# Editing a minibinder against a DUF3052 protein

The target was a DUF3052 domain-containing protein from Bacteroidota.

Target sequence: MKTLLEKLNYKGQSRIAVINSEKNFNLASSKEVKGIQIDNEIDQRFPYGFMMIFVKGLKDVEKYTPLALHNLTTDGVLWFCYPKKTSSNFSADIDRDHGWKALNEMDFYGIRMVSVDDDWSALRFRNKKFIKSTSDRFPK

Starting binder: MEEFRKKLKRYIKLYFAYSGLSPEIVEKLISKIIESLEKGESEEEMVKELKKILPGYPDFQIEFLVMMAKSKYEKYLKQ

Structure prediction before any mutation:
């Protein structure tokens, strides 16, 4: 069974960003994260190879898109996490196909969705240069 | 070309939203990018020229800017 880090395509980066998460969010066990620096705010001087950005609405997507993209390494792993429609604790007008204009305008498209927990889905974004076909992205 | 210039300005402002670029630097970037695109300069040459305008910025940010600009220009030419 894959861990959440494995599902999220974590590649061993020693410093990652997990931004705007709920206080009780647990990315991984203490053993799995040993030796990993996890920033809860983006250090604008650091190039991240792995980022998770939690968003609850279009304002969050607009706020975090430029900060994320400016600090993301070439083809770095970028996840935007949003509330599931089935969540009893959170809601947002965002889903796999909608709410991502800020990213789409910068040529970033969702390519894979992963369940984080009962409340949150994660959508991986890549630059279209690295996406083989429009059939491999959301929205198509 | 005027529409493309406006869109390019928007993309540059978005990407550098937290960098505090002056309006003068933004206009220099736009003018140089458009000049390079019209001449058909390589990505490598464009990166070299833009680094002169943005000294001290890491290469991956300049490379992203060039990649995005070329992508948007190709789309503009196909419409």
């Amino acid at each position: 069974m894959k861990t959440l880090l494995e599902k999220l395509n974590y590649k061993g980066q020693s410093r990652i960003a997990v931004i705007n998460s709920e206080k009780n969010f647990n990315l991984a066990s203490s053993k799995e994260v040993k030796g990993i620096q996890i920033d809860n705010e983006i250090d604008q001087r650091f190039p991240y190879g792995f980022m998770m950005i939690f968003v609850k609405g279009l304002k969050d997507v607009e706020k975090y898109t430029p900060l994320a993209l400016h600090n993301l390494t070439t083809d770095g792993v970028l996840w935007f996490c949003y509330p599931k429609k089935t969540s009893s604790n959170f809601s947002a007008d965002i889903d796999r196909d909608h709410g991502w204009k800020a990213l789409n305008e910068m040529d970033f498209y969702g390519i894979r969705m992963v369940s984080v927990d009962d409340d949150w889905s994660a959508l991986r974004f890549r630059n279209k240069k690295f996406i083989k076909s429009t059939s491999d992205r959301f929205p198509k | 070309m005027e529409e493309f210039r406006k869109k390019l300005k928007r993309y540059i402002k978005l990407y550098f939203a937290y960098s505090g670029l002056s309006p003068e630097i933004v206009e220099k970037l736009i003018s140089k990018i458009i000049e390079s695109l019209e001449k058909g300069e390589s990505e490598e040459e464009m990166v070299k020229e833009l680094k002169k305008i943005l000294p001290g910025y890491p290469d991956f940010q300049i490379e992203f800017l060039v990649m995005m600009a070329k992508s948007k220009y190709e789309k503009y030419l196909k419409q």

Every structure and outcome here was a computed prediction, and none was measured in an experiment.

## Binder helices 1 and 4

Trial 1, L14M, came out ahead in the prediction and became the reference, the design on which further edits were made and judged. In helix 1, leucine had touched target M106, and methionine reached target P66 as well. Its longer, flexible chain probably bridged these nonpolar residues more easily.

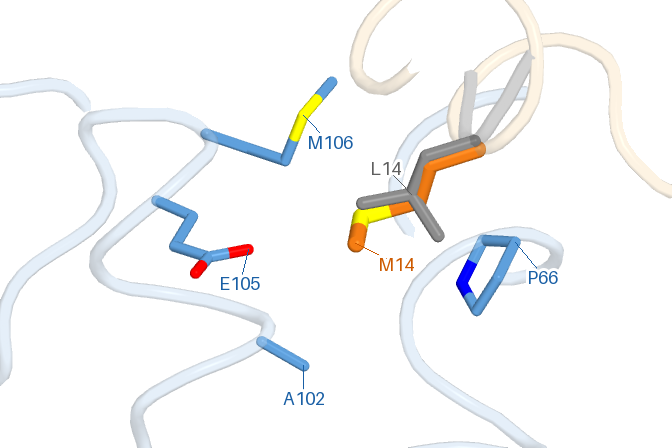
L14M with target P66, A102, E105 and M106, showing the old side chain in gray, the new in orange and target residues in blue. Dashes in these pictures mark polar contacts in a single prediction; the text follows the consensus of the predictions, so the two can differ.

Trial 2, Q61R, made the modelled interaction much weaker. The helix 4 glutamine had hydrogen-bonded to both the backbone and side chain of target H70. Arginine kept the backbone bond and added bonds to target Q44 and N71, but lost the side-chain bond, suggesting that a precise fit mattered more than extra polar partners.

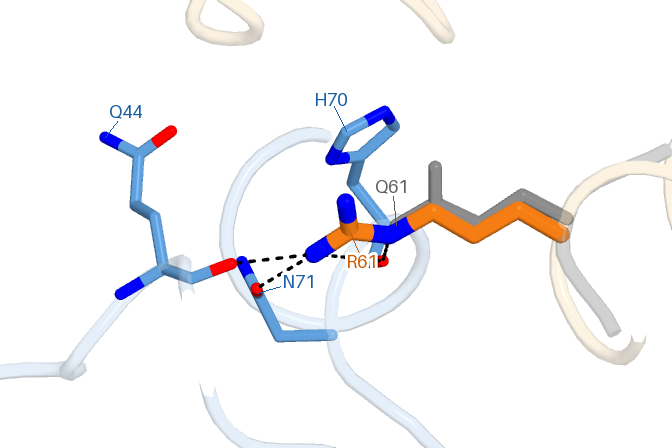
Q61R with target Q44, H70 and N71.

Trial 3 paired F60M with K72R, both in helix 4, and was computed to be strongly unfavorable. Methionine stayed against target P47 but exchanged N71 and L72 for T73. Arginine kept lysine's bond to the target E105 backbone but lost its salt bridge with target D107. Either edit could have been responsible.

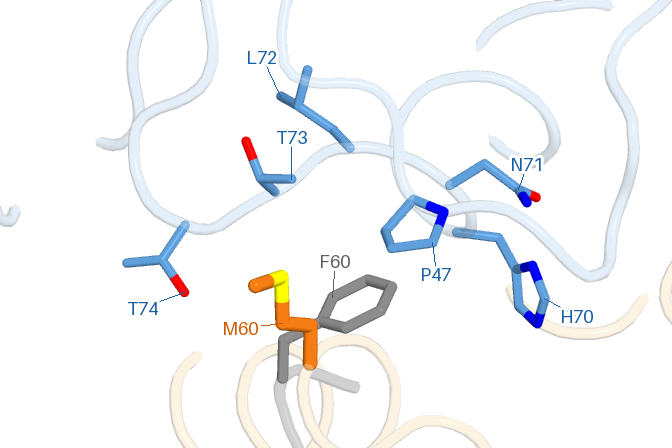
F60M with target P47, H70, N71, L72, T73 and T74.

Trial 4, Y11V, was predicted to be advantageous and was carried forward. Like tyrosine, valine rested against target M106 from helix 1. Binder M68 now met target M106 and D107, while binder R10 lost its salt bridge to target E105. The smaller side chain may have let helix 4 settle closer.

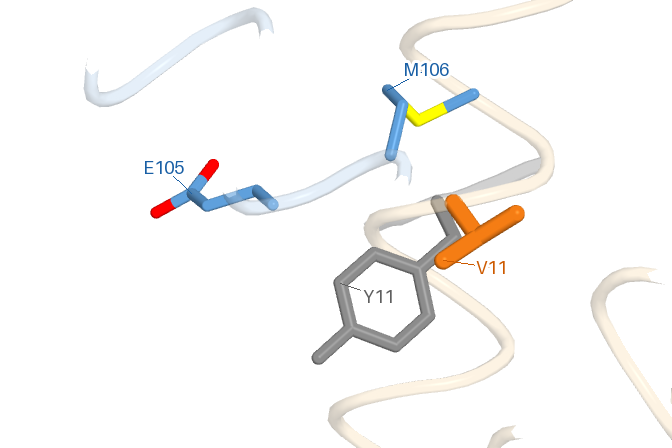
Y11V beside target E105 and M106.

## The surface around target P66 and H70

Trial 5, A17L, was predicted to be tolerated without a gain, so the reference kept alanine. Both side chains touched target P66 from the loop after helix 1, and the added bulk found no new partner.

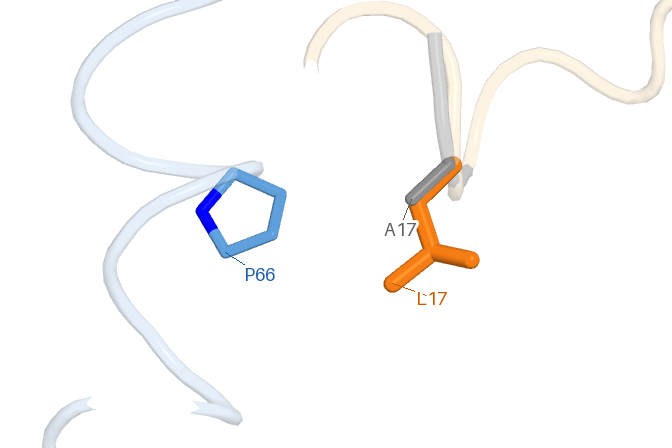
A17L beside target P66.

Trial 6, Q61E, fell far behind in the prediction. Glutamate still lay against target H70 and bonded to its side chain, but the backbone bond was gone. Glutamine's amide can both donate and accept hydrogen bonds, whereas charged glutamate only accepts, which probably left the target's backbone carbonyl without a donor.

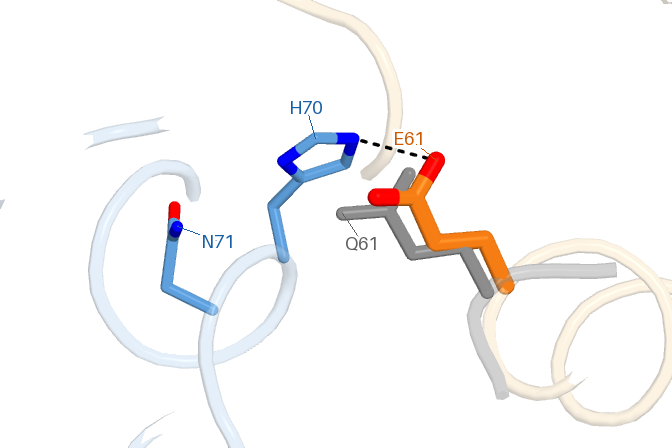
Q61E with target H70 and N71.

In trial 7, Y18Q was expected to hurt badly. The loop tyrosine had covered target P66 and L67 and bonded to the target K63 backbone. Glutamine touched only target Q44 and L67, and binder M14 and A17 also came away from P66. The ring apparently helped seat its neighbors too.

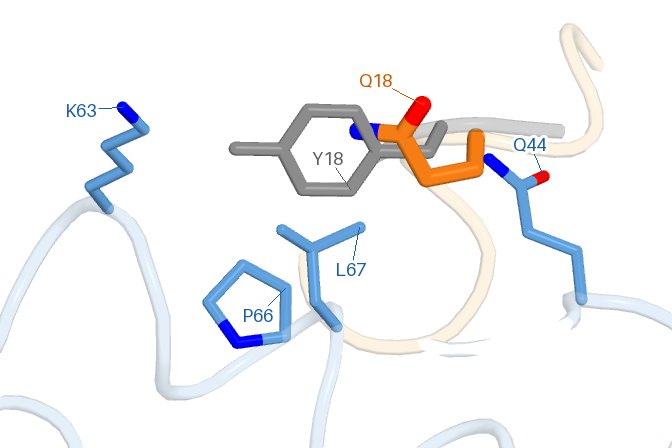
Y18Q with target Q44, K63, P66 and L67.

Trial 8 combined V11G and F16L, and the modelled interaction got weaker. Valine and phenylalanine had rested on target M106 and H70, respectively, but their replacements only grazed them. Lost nonpolar surface or glycine's poor helix propensity could explain this, though the edits' effects could not be separated.

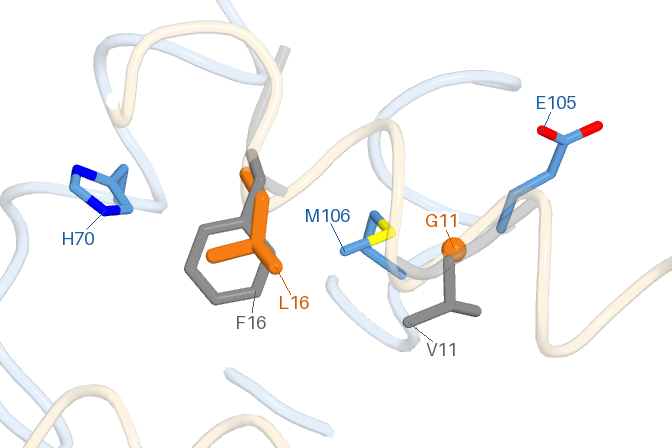
V11G and F16L with target H70, E105 and M106.

Trial 9, Y15L, was predicted to be very damaging. From helix 1, tyrosine had spanned target L69, H70 and M106, whereas leucine reached only H70. Binder F64 also lost touch with target M106. A broad aromatic side chain seemed better suited to joining these patches.

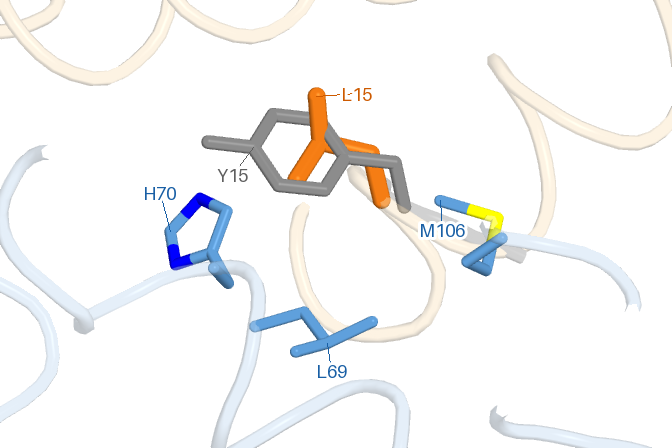
Y15L with target L69, H70 and M106.

Trial 10, M14P with Y57Q, came out far behind in the prediction. Methionine had contacted target P66, A102 and M106, but proline merely brushed P66. Binder loop position 57 lost its faint contact with target H70, and the binder shifted on the target. Proline may have distorted helix 1, although it was never tried alone.

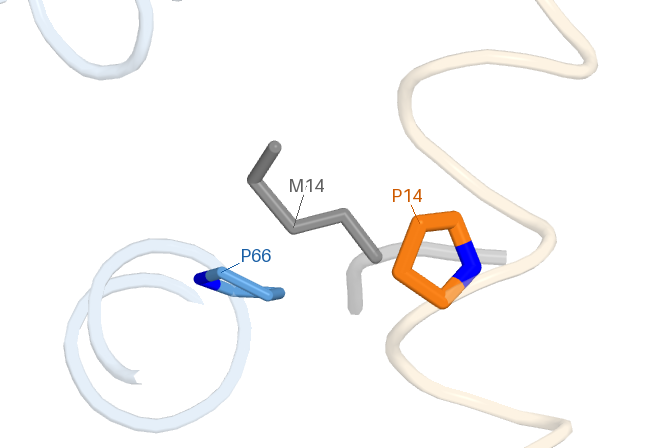
M14P near target P66, with the old binder superimposed on the new pose.

## Helix 4 and its neighbors

Trial 11 joined Q61E to M68L and was computed to be unfavorable. Glutamate again lacked the bond to the target H70 backbone, while leucine kept methionine's contacts with target M106 and D107. The setback was smaller than with Q61E alone on the same reference, so M68L apparently compensated in part. Its own contacts did not show why, though binder R10 regained its salt bridge to target E105.

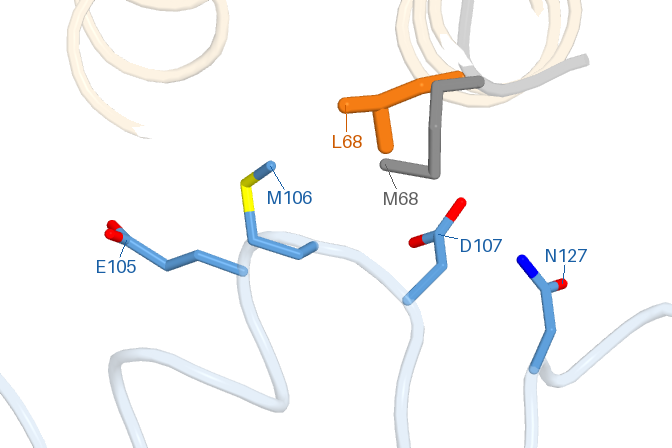
M68L with target E105, M106, D107 and N127.

Trial 12, F60Y, left the modelled interaction about unchanged and was not kept. The ring stayed on target P47 and L72, gave up target T73 and gained a hydrogen bond to the target H70 backbone. That bond perhaps only repaid the cost of taking a hydroxyl out of water.

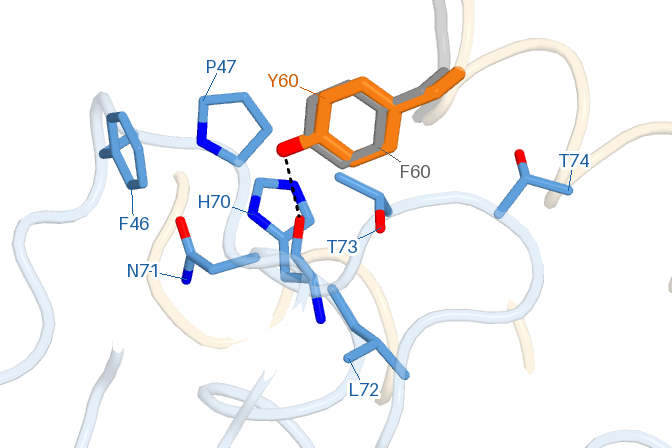
F60Y with target F46, P47 and H70 through T74.

With S71V in trial 13, the modelled interaction got stronger, and the edit joined the reference. Serine had hydrogen-bonded to target D107 and K128, and valine nestled against them instead. Binder F64 moved from target M106 to L72, T73 and T74, while binder S19 lost its bond to target H70. Even charged residues offer carbon surface, and covering it was plausibly worth more than serine's bonds.

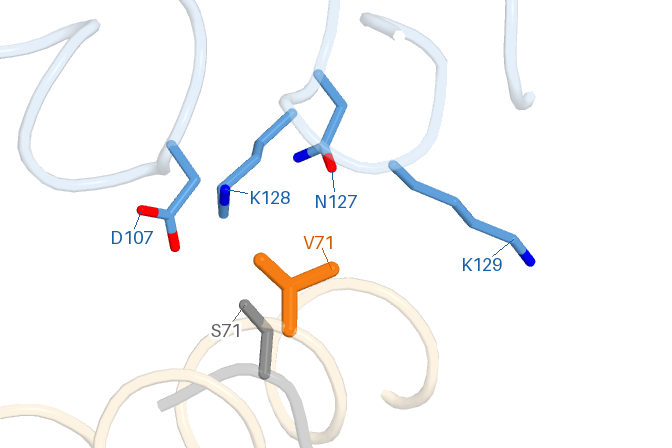
S71V with target D107, N127, K128 and K129.

Trial 14, F16S, was computed to be highly unfavorable. The helix 1 ring had leaned on target H70, whereas serine bonded to target Q44. Binder Y15 also lost target L69 and M106, suggesting that the ring had helped position the helix.

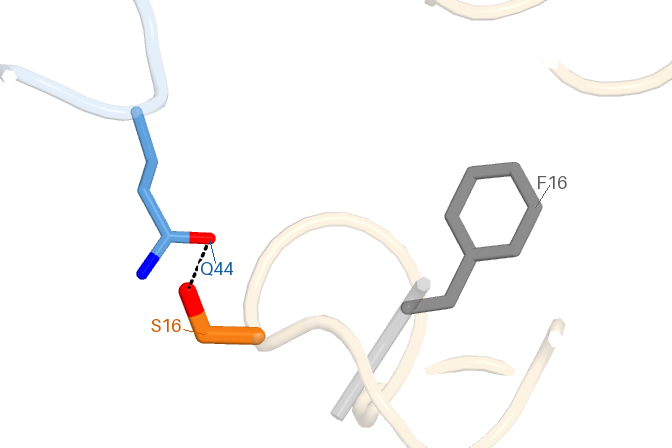
F16S near target Q44, with the old binder superimposed on the new pose.

Trial 15, M67F, came out about level in the prediction, and methionine stayed. Either residue lay against target N127, K129 and F130, so this patch seemed to accept a large nonpolar group without preferring a ring.

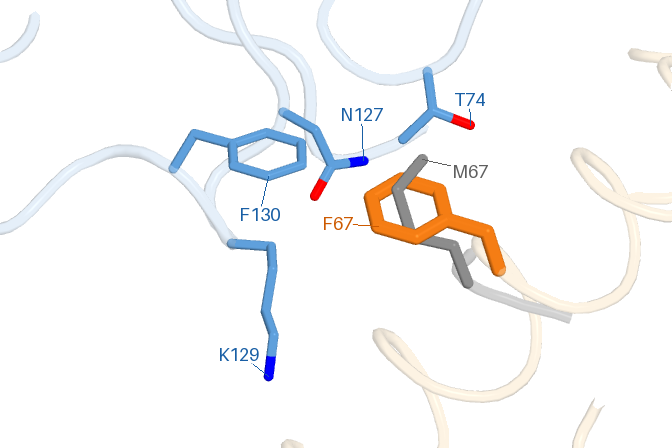
M67F with target T74, N127, K129 and F130.

Trial 16, M68L with K70F, was expected to help, and both edits were kept. Methionine had rested on target M106, while leucine only skimmed target M106, F108 and N127. Binder position 70 had no lasting target contact before or after. Binder F60 gained target F46, but the contacts did not clearly explain the improvement, and neither edit could be credited alone.

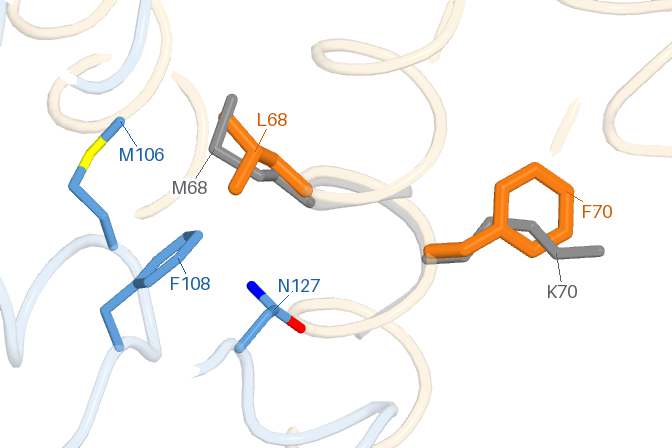
M68L and K70F with target M106, F108 and N127.

## The patches at target P47 and A102

Trial 17, F60I, was computed to be roughly neutral and was not adopted. Phenylalanine had touched target F46, P47 and N71, and isoleucine retained only P47, perhaps the contact that mattered most here. Binder Y18 lost its bond to the target K63 backbone, hinting that this bond was dispensable.

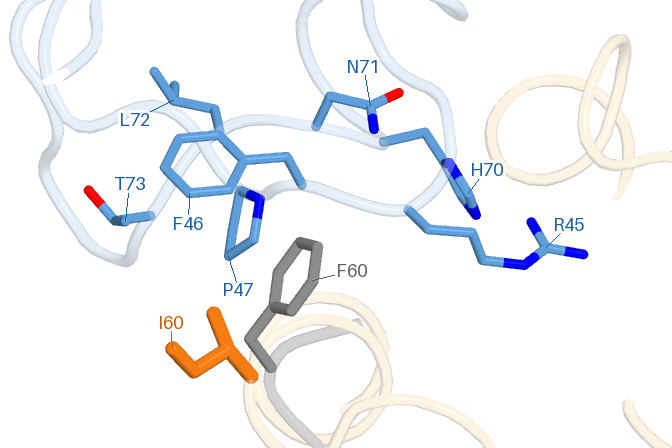
F60I with target R45 through P47 and H70 through T73.

Trial 18, M14Q, was predicted to be tolerated but no better, leaving the reference unchanged. Glutamine preserved the contacts with target P66 and M106 and replaced packing against target A102 with a bond to its backbone. Similar length and flexibility probably let it stand in for methionine.

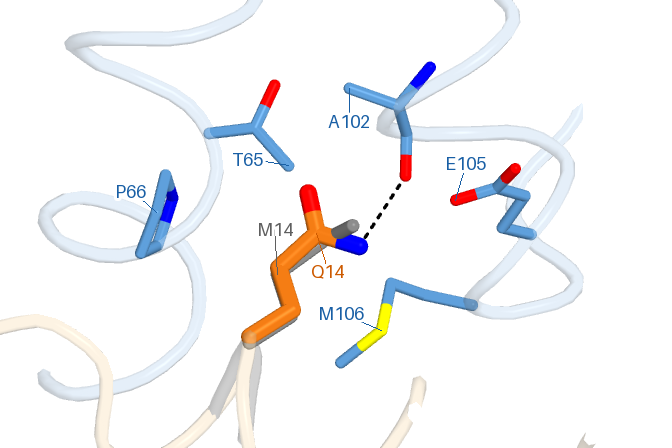
M14Q with target T65, P66, A102, E105 and M106.

## The whole interface

The best design came from trial 16 and carried Y11V, L14M, M68L, K70F and S71V. It came out far ahead of the start in the prediction, with a confidently modelled interface.

Final binder: MEEFRKKLKRVIKMYFAYSGLSPEIVEKLISKIIESLEKGESEEEMVKELKKILPGYPDFQIEFLVMLAFVKYEKYLKQ

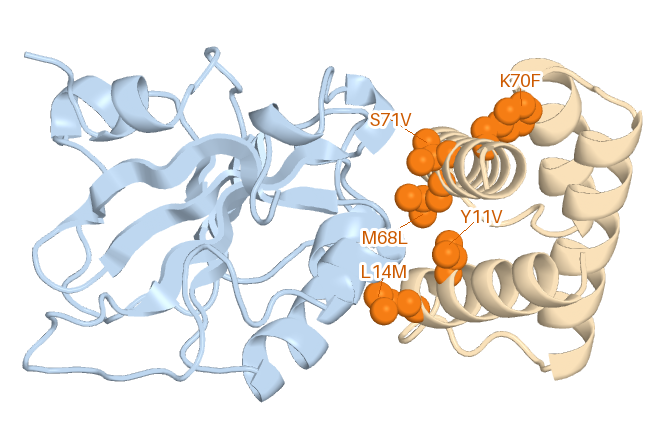
The final complex, with the target in pale blue, the binder in pale orange and side chains that differ from the start as orange spheres.

The predictions favored a binder that covered target P66 through H70 together with M106. Binder Y15, F16, Y18 and Q61 appeared to carry this interface, with aromatic rings at the first three and, at 61, an amide able to bond to both the backbone and side chain of target H70.

Around that core, they favored compact valine at binder position 11, a long, flexible methionine or glutamine at 14, and valine over serine at 71. L68 and F70 were favorable as a pair. Binder positions 17, 60 and 67 tolerated other largely nonpolar side chains without gaining from them.

The predictions argued against shrinking the core rings or putting a charged residue at 61, even when new hydrogen bonds appeared. Glycine at 11, proline at 14 and arginine at 72 also looked risky, though each was seen only alongside another edit.